Substitutions in a nanobody designed against phosphoglycolate phosphatase

The target was phosphoglycolate phosphatase from Burkholderiaceae: MPSPLPTPPREGRALISDCDGVLVDSEAIAERIVIDRLEALWQIEGVHDAIRPLLGMRTAVVLTEAAAALGRVISEEQIHSIREEIRARAGEAPQIPGAVEALQALPLLLACASNSDLDYVERVVARLGLDACFGGRLFTGDRVAQPKPAPDVYLAASRELRVPPAGCAVIEDSVTGARAALAAGMTVLGFTGSAHHPGERRAALREIGVHVTFERMSELPGLVERWLGDEFGVASEAGERAGSAA

The starting nanobody, numbered sequentially along its chain, was: DVQLVESGGGLVQPGGSLRLSCAASGFTFSVAIMGWFRQAPGKEREFIGAIGWSGGYAFYAVSVKGRFTISRDNSKNTLYLQMNSLRPEDTAVYYCAAFLQTSQDPGDWSKYWGQGTLVTVSS

Predicted complex (target, then binder):
């Protein structure tokens, strides 16, 4: 039989998006809830400025350190109540600017992979109008043996997509998620635009081997095009090595 | 039944321009990735480019980048290929293709093709 049509560059490739920190700013809603609850609890203003150095830490740590910094008291019951409110209101998280537009523009196979449970990811995807982009290709922590930083969720995606890990690129914002994608053998595009301290996040991602970082989702289509052209070994125009033909 | 029907092919002189259209039916066009391929006489089919659901970004093969533009009109279920600065080596049958994805099928380009339209670039 004659050979089938030639394989285009797009086949055998997929882009896997993280959810929190990439599609939605889940930390923004959590931060707002913390600020509002502490200002109400302590009848003060200016909590945002006081907790600014703590942003990005676990909620319980932020609450206890804020109390210490402001000479205030917070109980375990109050911490639990605030965490319950954050969980209940997670669906209010604002979209990451430009993420929907970039993903809807990209002409390749897309999937989503998250440590969160399937119900949450389905609601986020539906709210953002990304159902068609992902087509039910949602890979979640409640469906795998080990969450990120283990590679399980990304390897599950690779198997279901029938795309080997070397053909997958991942959009990740966190060191934990980036470690998972690297452990799966995938290319990582490190998004720093949702980080409270983008320069520090960029440095942390690069230290663990993340291939490229970017701050704005408007950059994503161009980065994907470069990845599809196998340009990632030349992360910048100044970084390409001449004569390395091995 | 998925149907893709290309039109707009013909004879054109080197340096000229031509616009191809692809009328699509039998599927929800606005959720499909669309692409163009071509096959020159005696050659394998060649990827030209692809455009995403929104029409906001297109990827192109190096051989046509800067000369060809892919666009789509989701209200008319139509894909377009604008070809400028045509050369004799652009002579080929041009095919429209759909990359359809579902929750149960990740899809590929081999499944949904049109009949093709011939473009001849000759003096």
């Amino acid at each position: 039989m004659p050979s089938p049509l030639p394989t285009p560059p797009r086949e055998g490739r997929a882009l896997i998006s993280d959810c929190d920190g990439v599609l939605v700013d889940s930390e923004a809603i959590a931060e707002r809830i913390v600020i509002d609850r502490l200002e109400a609890l302590w009848q003060i203003e200016g909590v945002h400025d006081a907790i600014r150095p703590l942003l990005g830490m676990r909620t319980a740590v932020v609450l206890t350190e804020a109390a210490a910094a402001l000479g205030r008291v917070i109980s375990e019951e109050q911490i639990h109540s605030i965490r319950e409110e954050i969980r209940a209101r997670a669906g209010e998280a604002p979209q990451i600017p430009g993420a929907v537009e970039a993903l809807q523009a990209l002409p390749l196979l897309l999937a989503c992979a998250s440590n969160s449970d399937l119900d949450y990811v389905e609601r986020v995807v539906a709210r953002l109008g990304l159902d068609a982009c992902f087509g039910g290709r949602l890979f979640t922590g409640d469906r795998v043996a080990q969450p990120k930083p283990a590679p399980d969720v990304y390897l599950a995606a690779s198997r279901e997509l029938r795309v080997p890990p070397a053909g997958c690129a991942v959009i990740e914002d966190s060191v934990t998620g980036a470690r998972a994608a690297l452990a799966a053998g995938m290319t990582v595009l490190g998004f720093t635009g949702s980080a409270h301290h983008p320069g520090e996040r960029r440095a942390a991602l690069r230290e663990i081997g993340v291939h490229v970082t970017f701050e704005r989702m408007s950059e994503l289509p161009g980065l994907v095009e470069r990845w599809l052209g196998d340009e990632f070994g030349v992360a910048s125009e100044a970084g390409e090595r001449a004569g390395s033909a091995a | 039944d998925v149907q893709l029907v290309e039109s707009g092919g013909g004879l054109v002189q080197p340096g000229g321009s031509l616009r191809l259209s692809c009328a699509a039916s039998g599927f929800t066009f606005s959720v499909a990735i669309m692409g163009w391929f071509r096959q020159a006489p005696g050659k394998e089919r060649e990827f030209i480019g692809a455009i995403g659901w929104s029409g906001g970004y297109a990827f192109y093969a190096v051989s046509v980048k800067g000369r060809f533009t892919i666009s789509r009109d989701n209200s008319k279920n139509t894909l377009y290929l604008q070809m400028n600065s045509l050369r004799p080596e652009d002579t080929a049958v041009y095919y429209c293709a759909a990359f359809l994805q579902t929750s149960q099928d990740p899809g590929d380009w081999s499944k949904y093709w049109g009949q093709g339209t011939l473009v001849t670039v000759s003096s």

All structures and binding effects were computed rather than measured, and may be mistaken.

The first variant, T102M/W109G, was predicted to fall far short of the starting design. Binder W109 in CDR3 had rested against target P8 and E11, with a backbone hydrogen bond to E11, while binder T102 had only grazed target G135 and R137. The variant could not be placed reliably. Losing the large side chain at 109 was a plausible cause, although the substitutions were not tested separately.

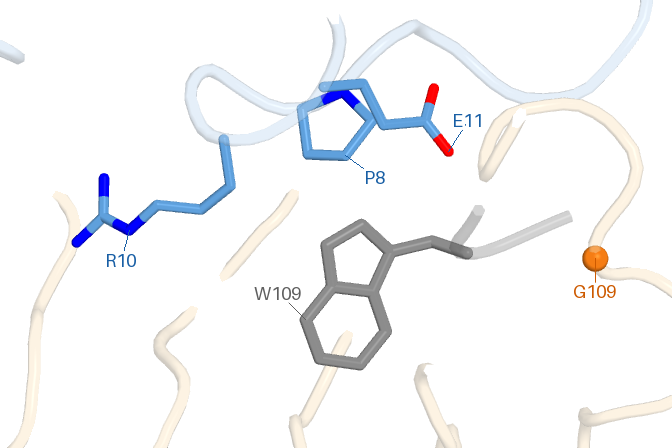
W109G laid onto the earlier pose near target P8, R10 and E11, with the old side chain gray, the new one orange and target residues blue. These views use one predicted model apiece and draw its polar contacts as dashes; the discussion ignores those that don't recur across predictions.

Relative to the starting design, G107S was expected to bind about equally well. This CDR3 glycine had no lasting contact, and serine only brushed target R162. The pose shifted, trading some CDR3 contacts for others, and the substitution was not kept.

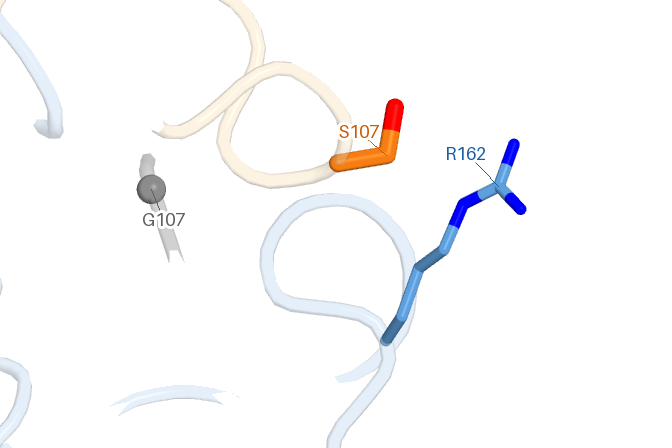
G107S near target R162, with the old binder laid onto the new pose.

Incorporating S54K sharply reduced predicted affinity. Binder S54 in CDR2 had lain against target Q104, their backbones joined by a hydrogen bond. With lysine, no convincing complex emerged, suggesting that a long, charged side chain did not suit so close an approach.

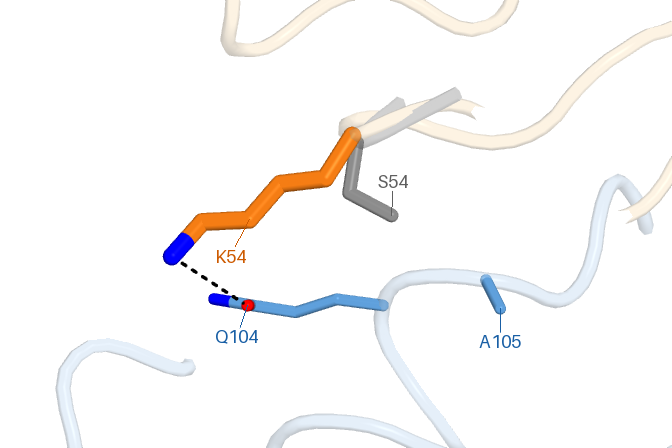
S54K beside target Q104 and A105.

Modelling placed W53G/P106V level with the starting design, which remained the best so far. Binder G53 in CDR2 kept the backbone hydrogen bond to target Q104 but lost tryptophan's packing against target Q104, L110 and C133. In CDR3, residue 106 exchanged target R162 for target L109. Either the tryptophan ring contributed little or the valine made up for its loss.

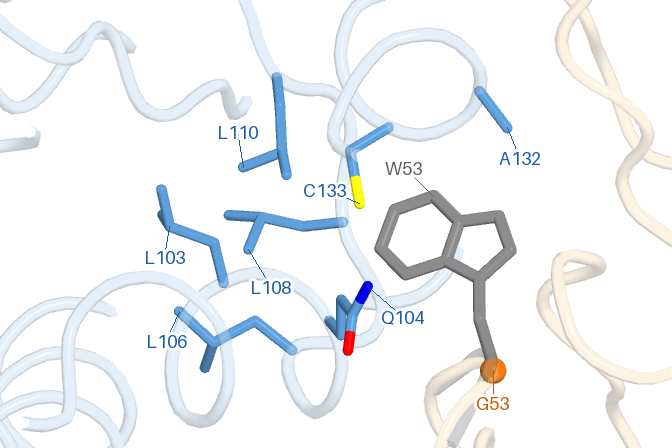
W53G among target residues including Q104, L110 and C133.

When W109L was assessed, the binder was predicted to outperform the starting design. Where tryptophan had met target P8 and E11, leucine settled against target P9 and L109, nonpolar partners suited to its branched side chain. The pose shifted, and salt bridges formed from binder D105 to target R162 and from binder K111 to target E11. Binder P106 moved from target R162 to R137. Leucine may have let CDR3 sit more favorably while supplying a hydrophobic contact that glycine could not. This variant became the best design so far.

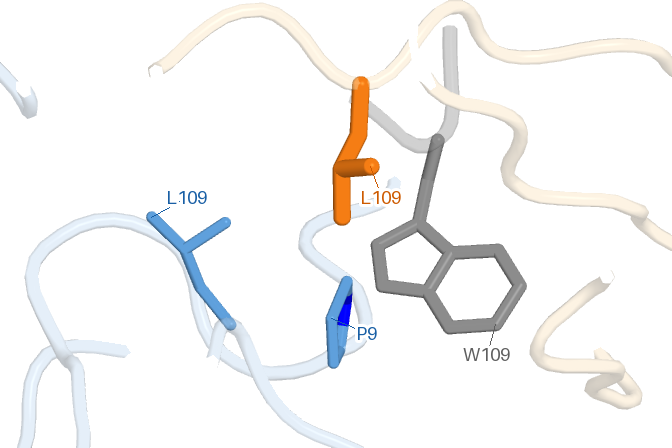
W109L near target P9 and L109, with the old binder laid onto the new pose.

Compared with this W109L design, a variant adding G52R was expected to bind far more weakly. Binder G52 in CDR2 had shared a backbone hydrogen bond with target A105, and the variant had no dependable pose. There was probably too little room for arginine where the two backbones met.

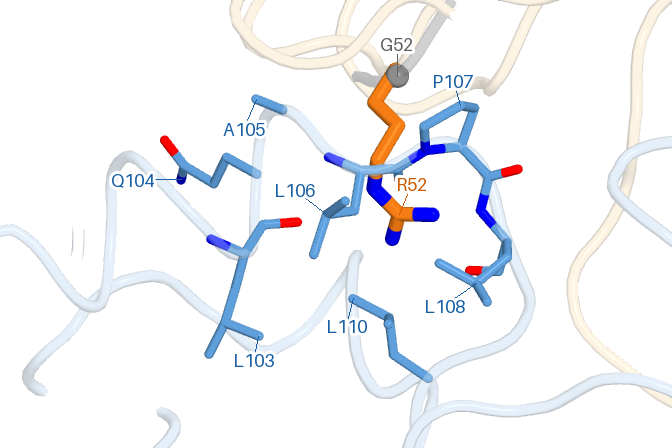
G52R laid onto the earlier pose, near target Q104, A105 and P107.

Introducing W53R/G56A greatly boosted predicted affinity. Binder R53 retained the backbone hydrogen bond to target Q104 and the contact with target C133, but gave up packing against Q104 and L110. Binder A56, like the glycine before it, only skimmed target A105. These contacts did not explain the gain, and this variant alone could not divide the credit. Both CDR2 substitutions were carried forward with W109L.

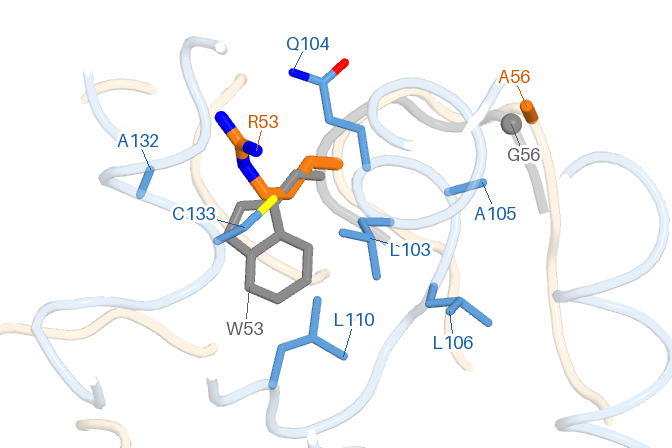
W53R/G56A with target residues including Q104, A105 and C133.

The calculations ranked F99L below the best design so far. The ring of binder F99 in CDR3 had lain against target P8 and P9, whereas leucine made no consistent contact. Aromatic faces pair well with proline rings, and the smaller leucine apparently could not fill that role.

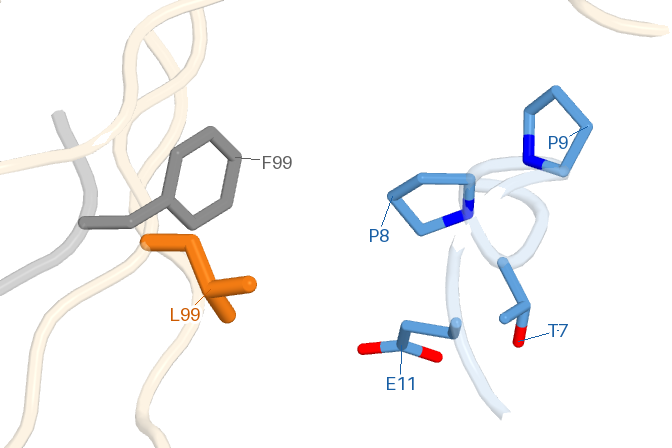
F99L near target T7, P8, P9 and E11.

On assessment, F99Q was predicted to underperform the best design so far. Glutamine also lost contact with the two target prolines. New hydrogen bonds from binder Q101 to target G135 and from binder G107 to target R162 seemed insufficient compensation. With both a nonpolar and a polar replacement faring worse, the ring itself appeared to matter, and F99 stayed.

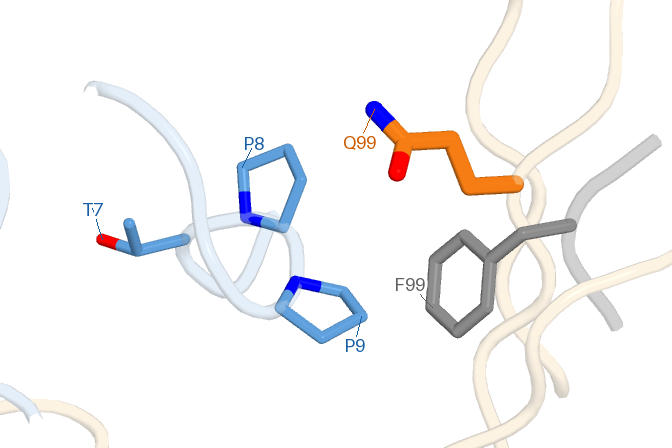
F99Q near target T7, P8 and P9.

Relative to the best design so far, Q101S/P106E had about the same predicted affinity. In CDR3, serine preserved glutamine's hydrogen bond to target R137. Binder P106 had leaned on target R137 and E160, while glutamate made only glancing contact with R137, forming no salt bridge despite the opposite charge. The pair was not retained.

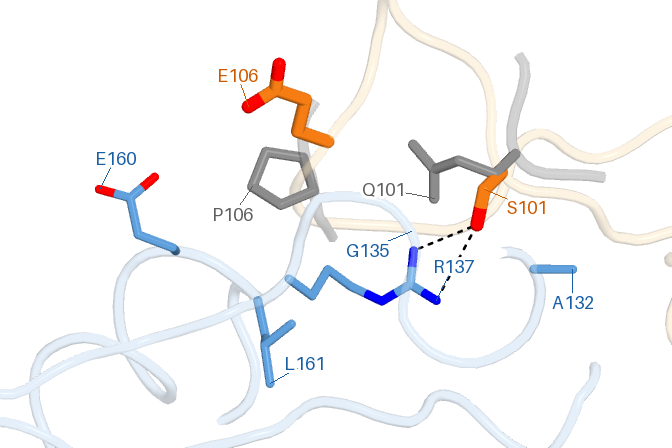
Q101S/P106E with target residues including G135, R137 and E160.

Incorporating V31I/G107N left computed affinity essentially unchanged. Isoleucine in CDR1 touched target A132 just as valine had. Asparagine in CDR3 fitted against target E160 and L161, which glycine had scarcely reached, and nearby binder residues gained hydrogen bonds to target G135 and R137. The added contacts brought no evident benefit, and neither substitution was kept.

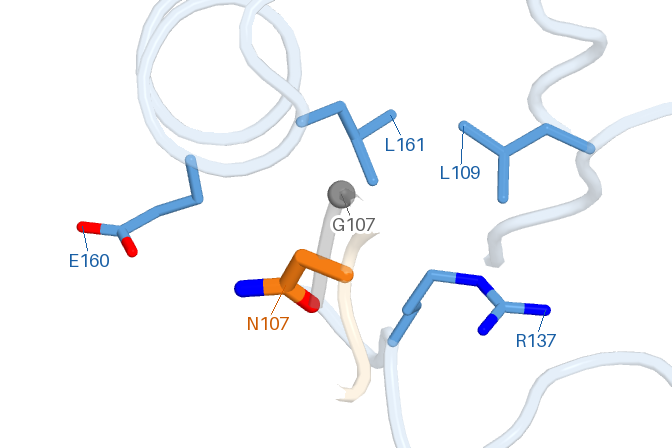
G107N near target L109, R137, E160 and L161.

Modelling put A50Y far below the best design so far. Alanine in CDR2 had contacted target P107, and tyrosine reached target P8 and P9 as well. However, binder F99 lost target P9, and binder F59 lost target L106. The added ring probably crowded aromatic side chains that were already well placed.

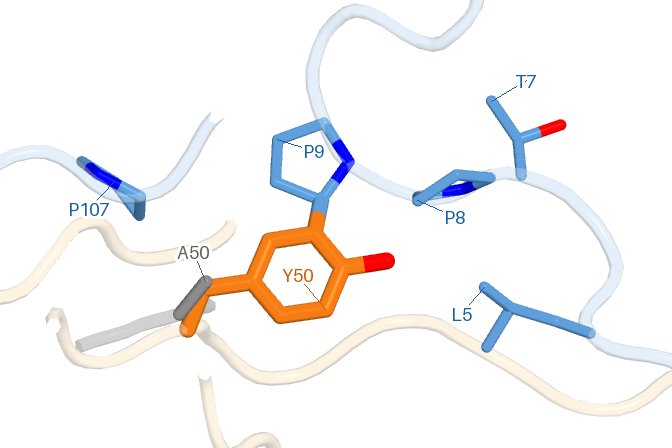
A50Y with target residues including P8, P9 and P107.

When Y57W/P106W was assessed, its predicted binding was far weaker than that of the best design so far. Binder Y57 in CDR2 had touched target A105 and P221 and hydrogen-bonded to target E225, while binder P106 had met target R137 and E160. No trustworthy pose was found for the variant. Loss of the tyrosine hydroxyl or extra bulk at either site could have been responsible.

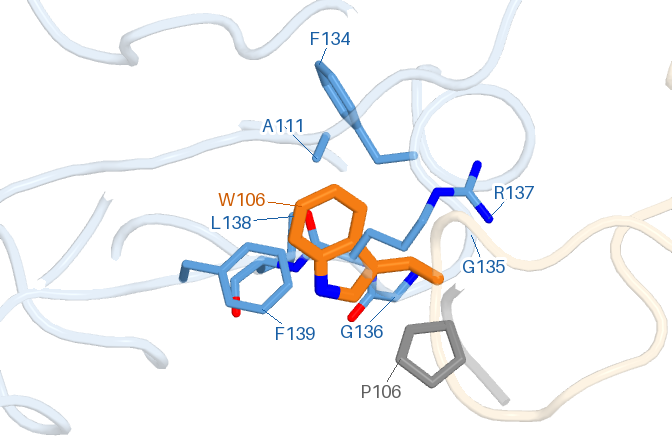
P106W laid onto the earlier pose, near target F134, G135, R137 and F139.

Compared with the best design so far, R53Y was expected to bind less well. Tyrosine kept arginine's backbone hydrogen bond to target Q104 and its contact with target C133, and added packing against Q104, but binder F59 lost target L106. Because binder A56 was unchanged, this comparison showed a preference for arginine over tyrosine, although the contacts gave no clear reason for it.

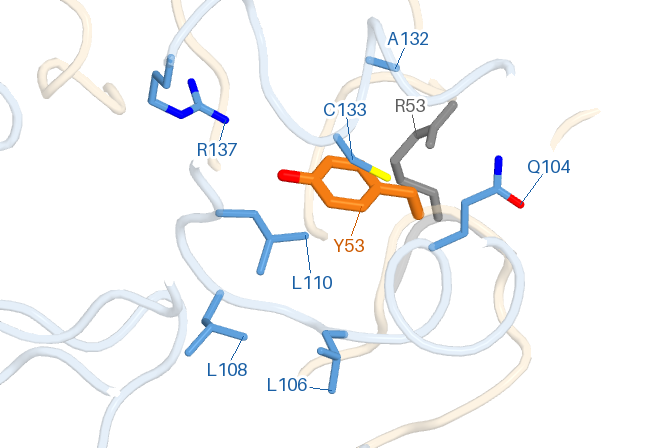
R53Y among target residues including Q104, L106 and C133.

The best design overall carried W53R/G56A/W109L and was predicted to bind far better than the start. Its sequence was: DVQLVESGGGLVQPGGSLRLSCAASGFTFSVAIMGWFRQAPGKEREFIGAIGRSGAYAFYAVSVKGRFTISRDNSKNTLYLQMNSLRPEDTAVYYCAAFLQTSQDPGDLSKYWGQGTLVTVSS

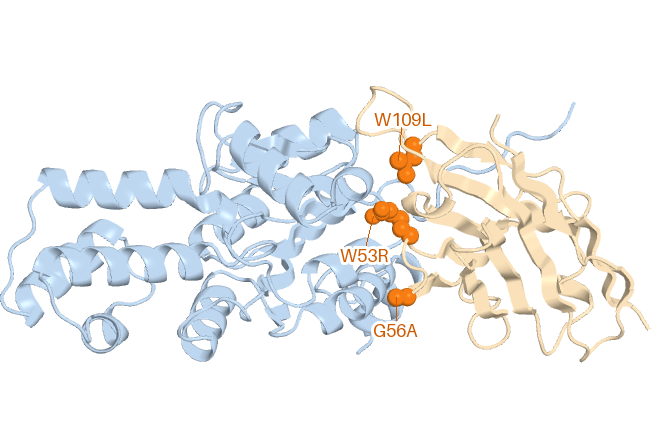
The final complex, with the target pale blue, the binder pale orange and the side chains from W53R/G56A/W109L as orange spheres.

Overall, the predictions favored a binder whose CDR2 lay close along target Q104 and A105, held by backbone hydrogen bonds. They favored small residues at binder positions 50, 52 and 54, and arginine at 53 together with alanine at 56. Nearby, binder I33 and F59 covered the nonpolar surface around target P107, and binder Y57 and K65 engaged target E225, though none of these four was varied alone.

In CDR3, the predictions favored an aromatic ring at 99 against target P8 and P9, and leucine at 109 against target L109, accompanied by polar links from binder Q101 to target R137 and from binder D105 to target R162. Binder positions 31, 101, 106 and 107 accepted some substitutions without predicted gain. The changes to avoid were bulky side chains at 50, 52 or 54, removal of the ring at 99, tyrosine at 53, and the pairs T102M/W109G and Y57W/P106W.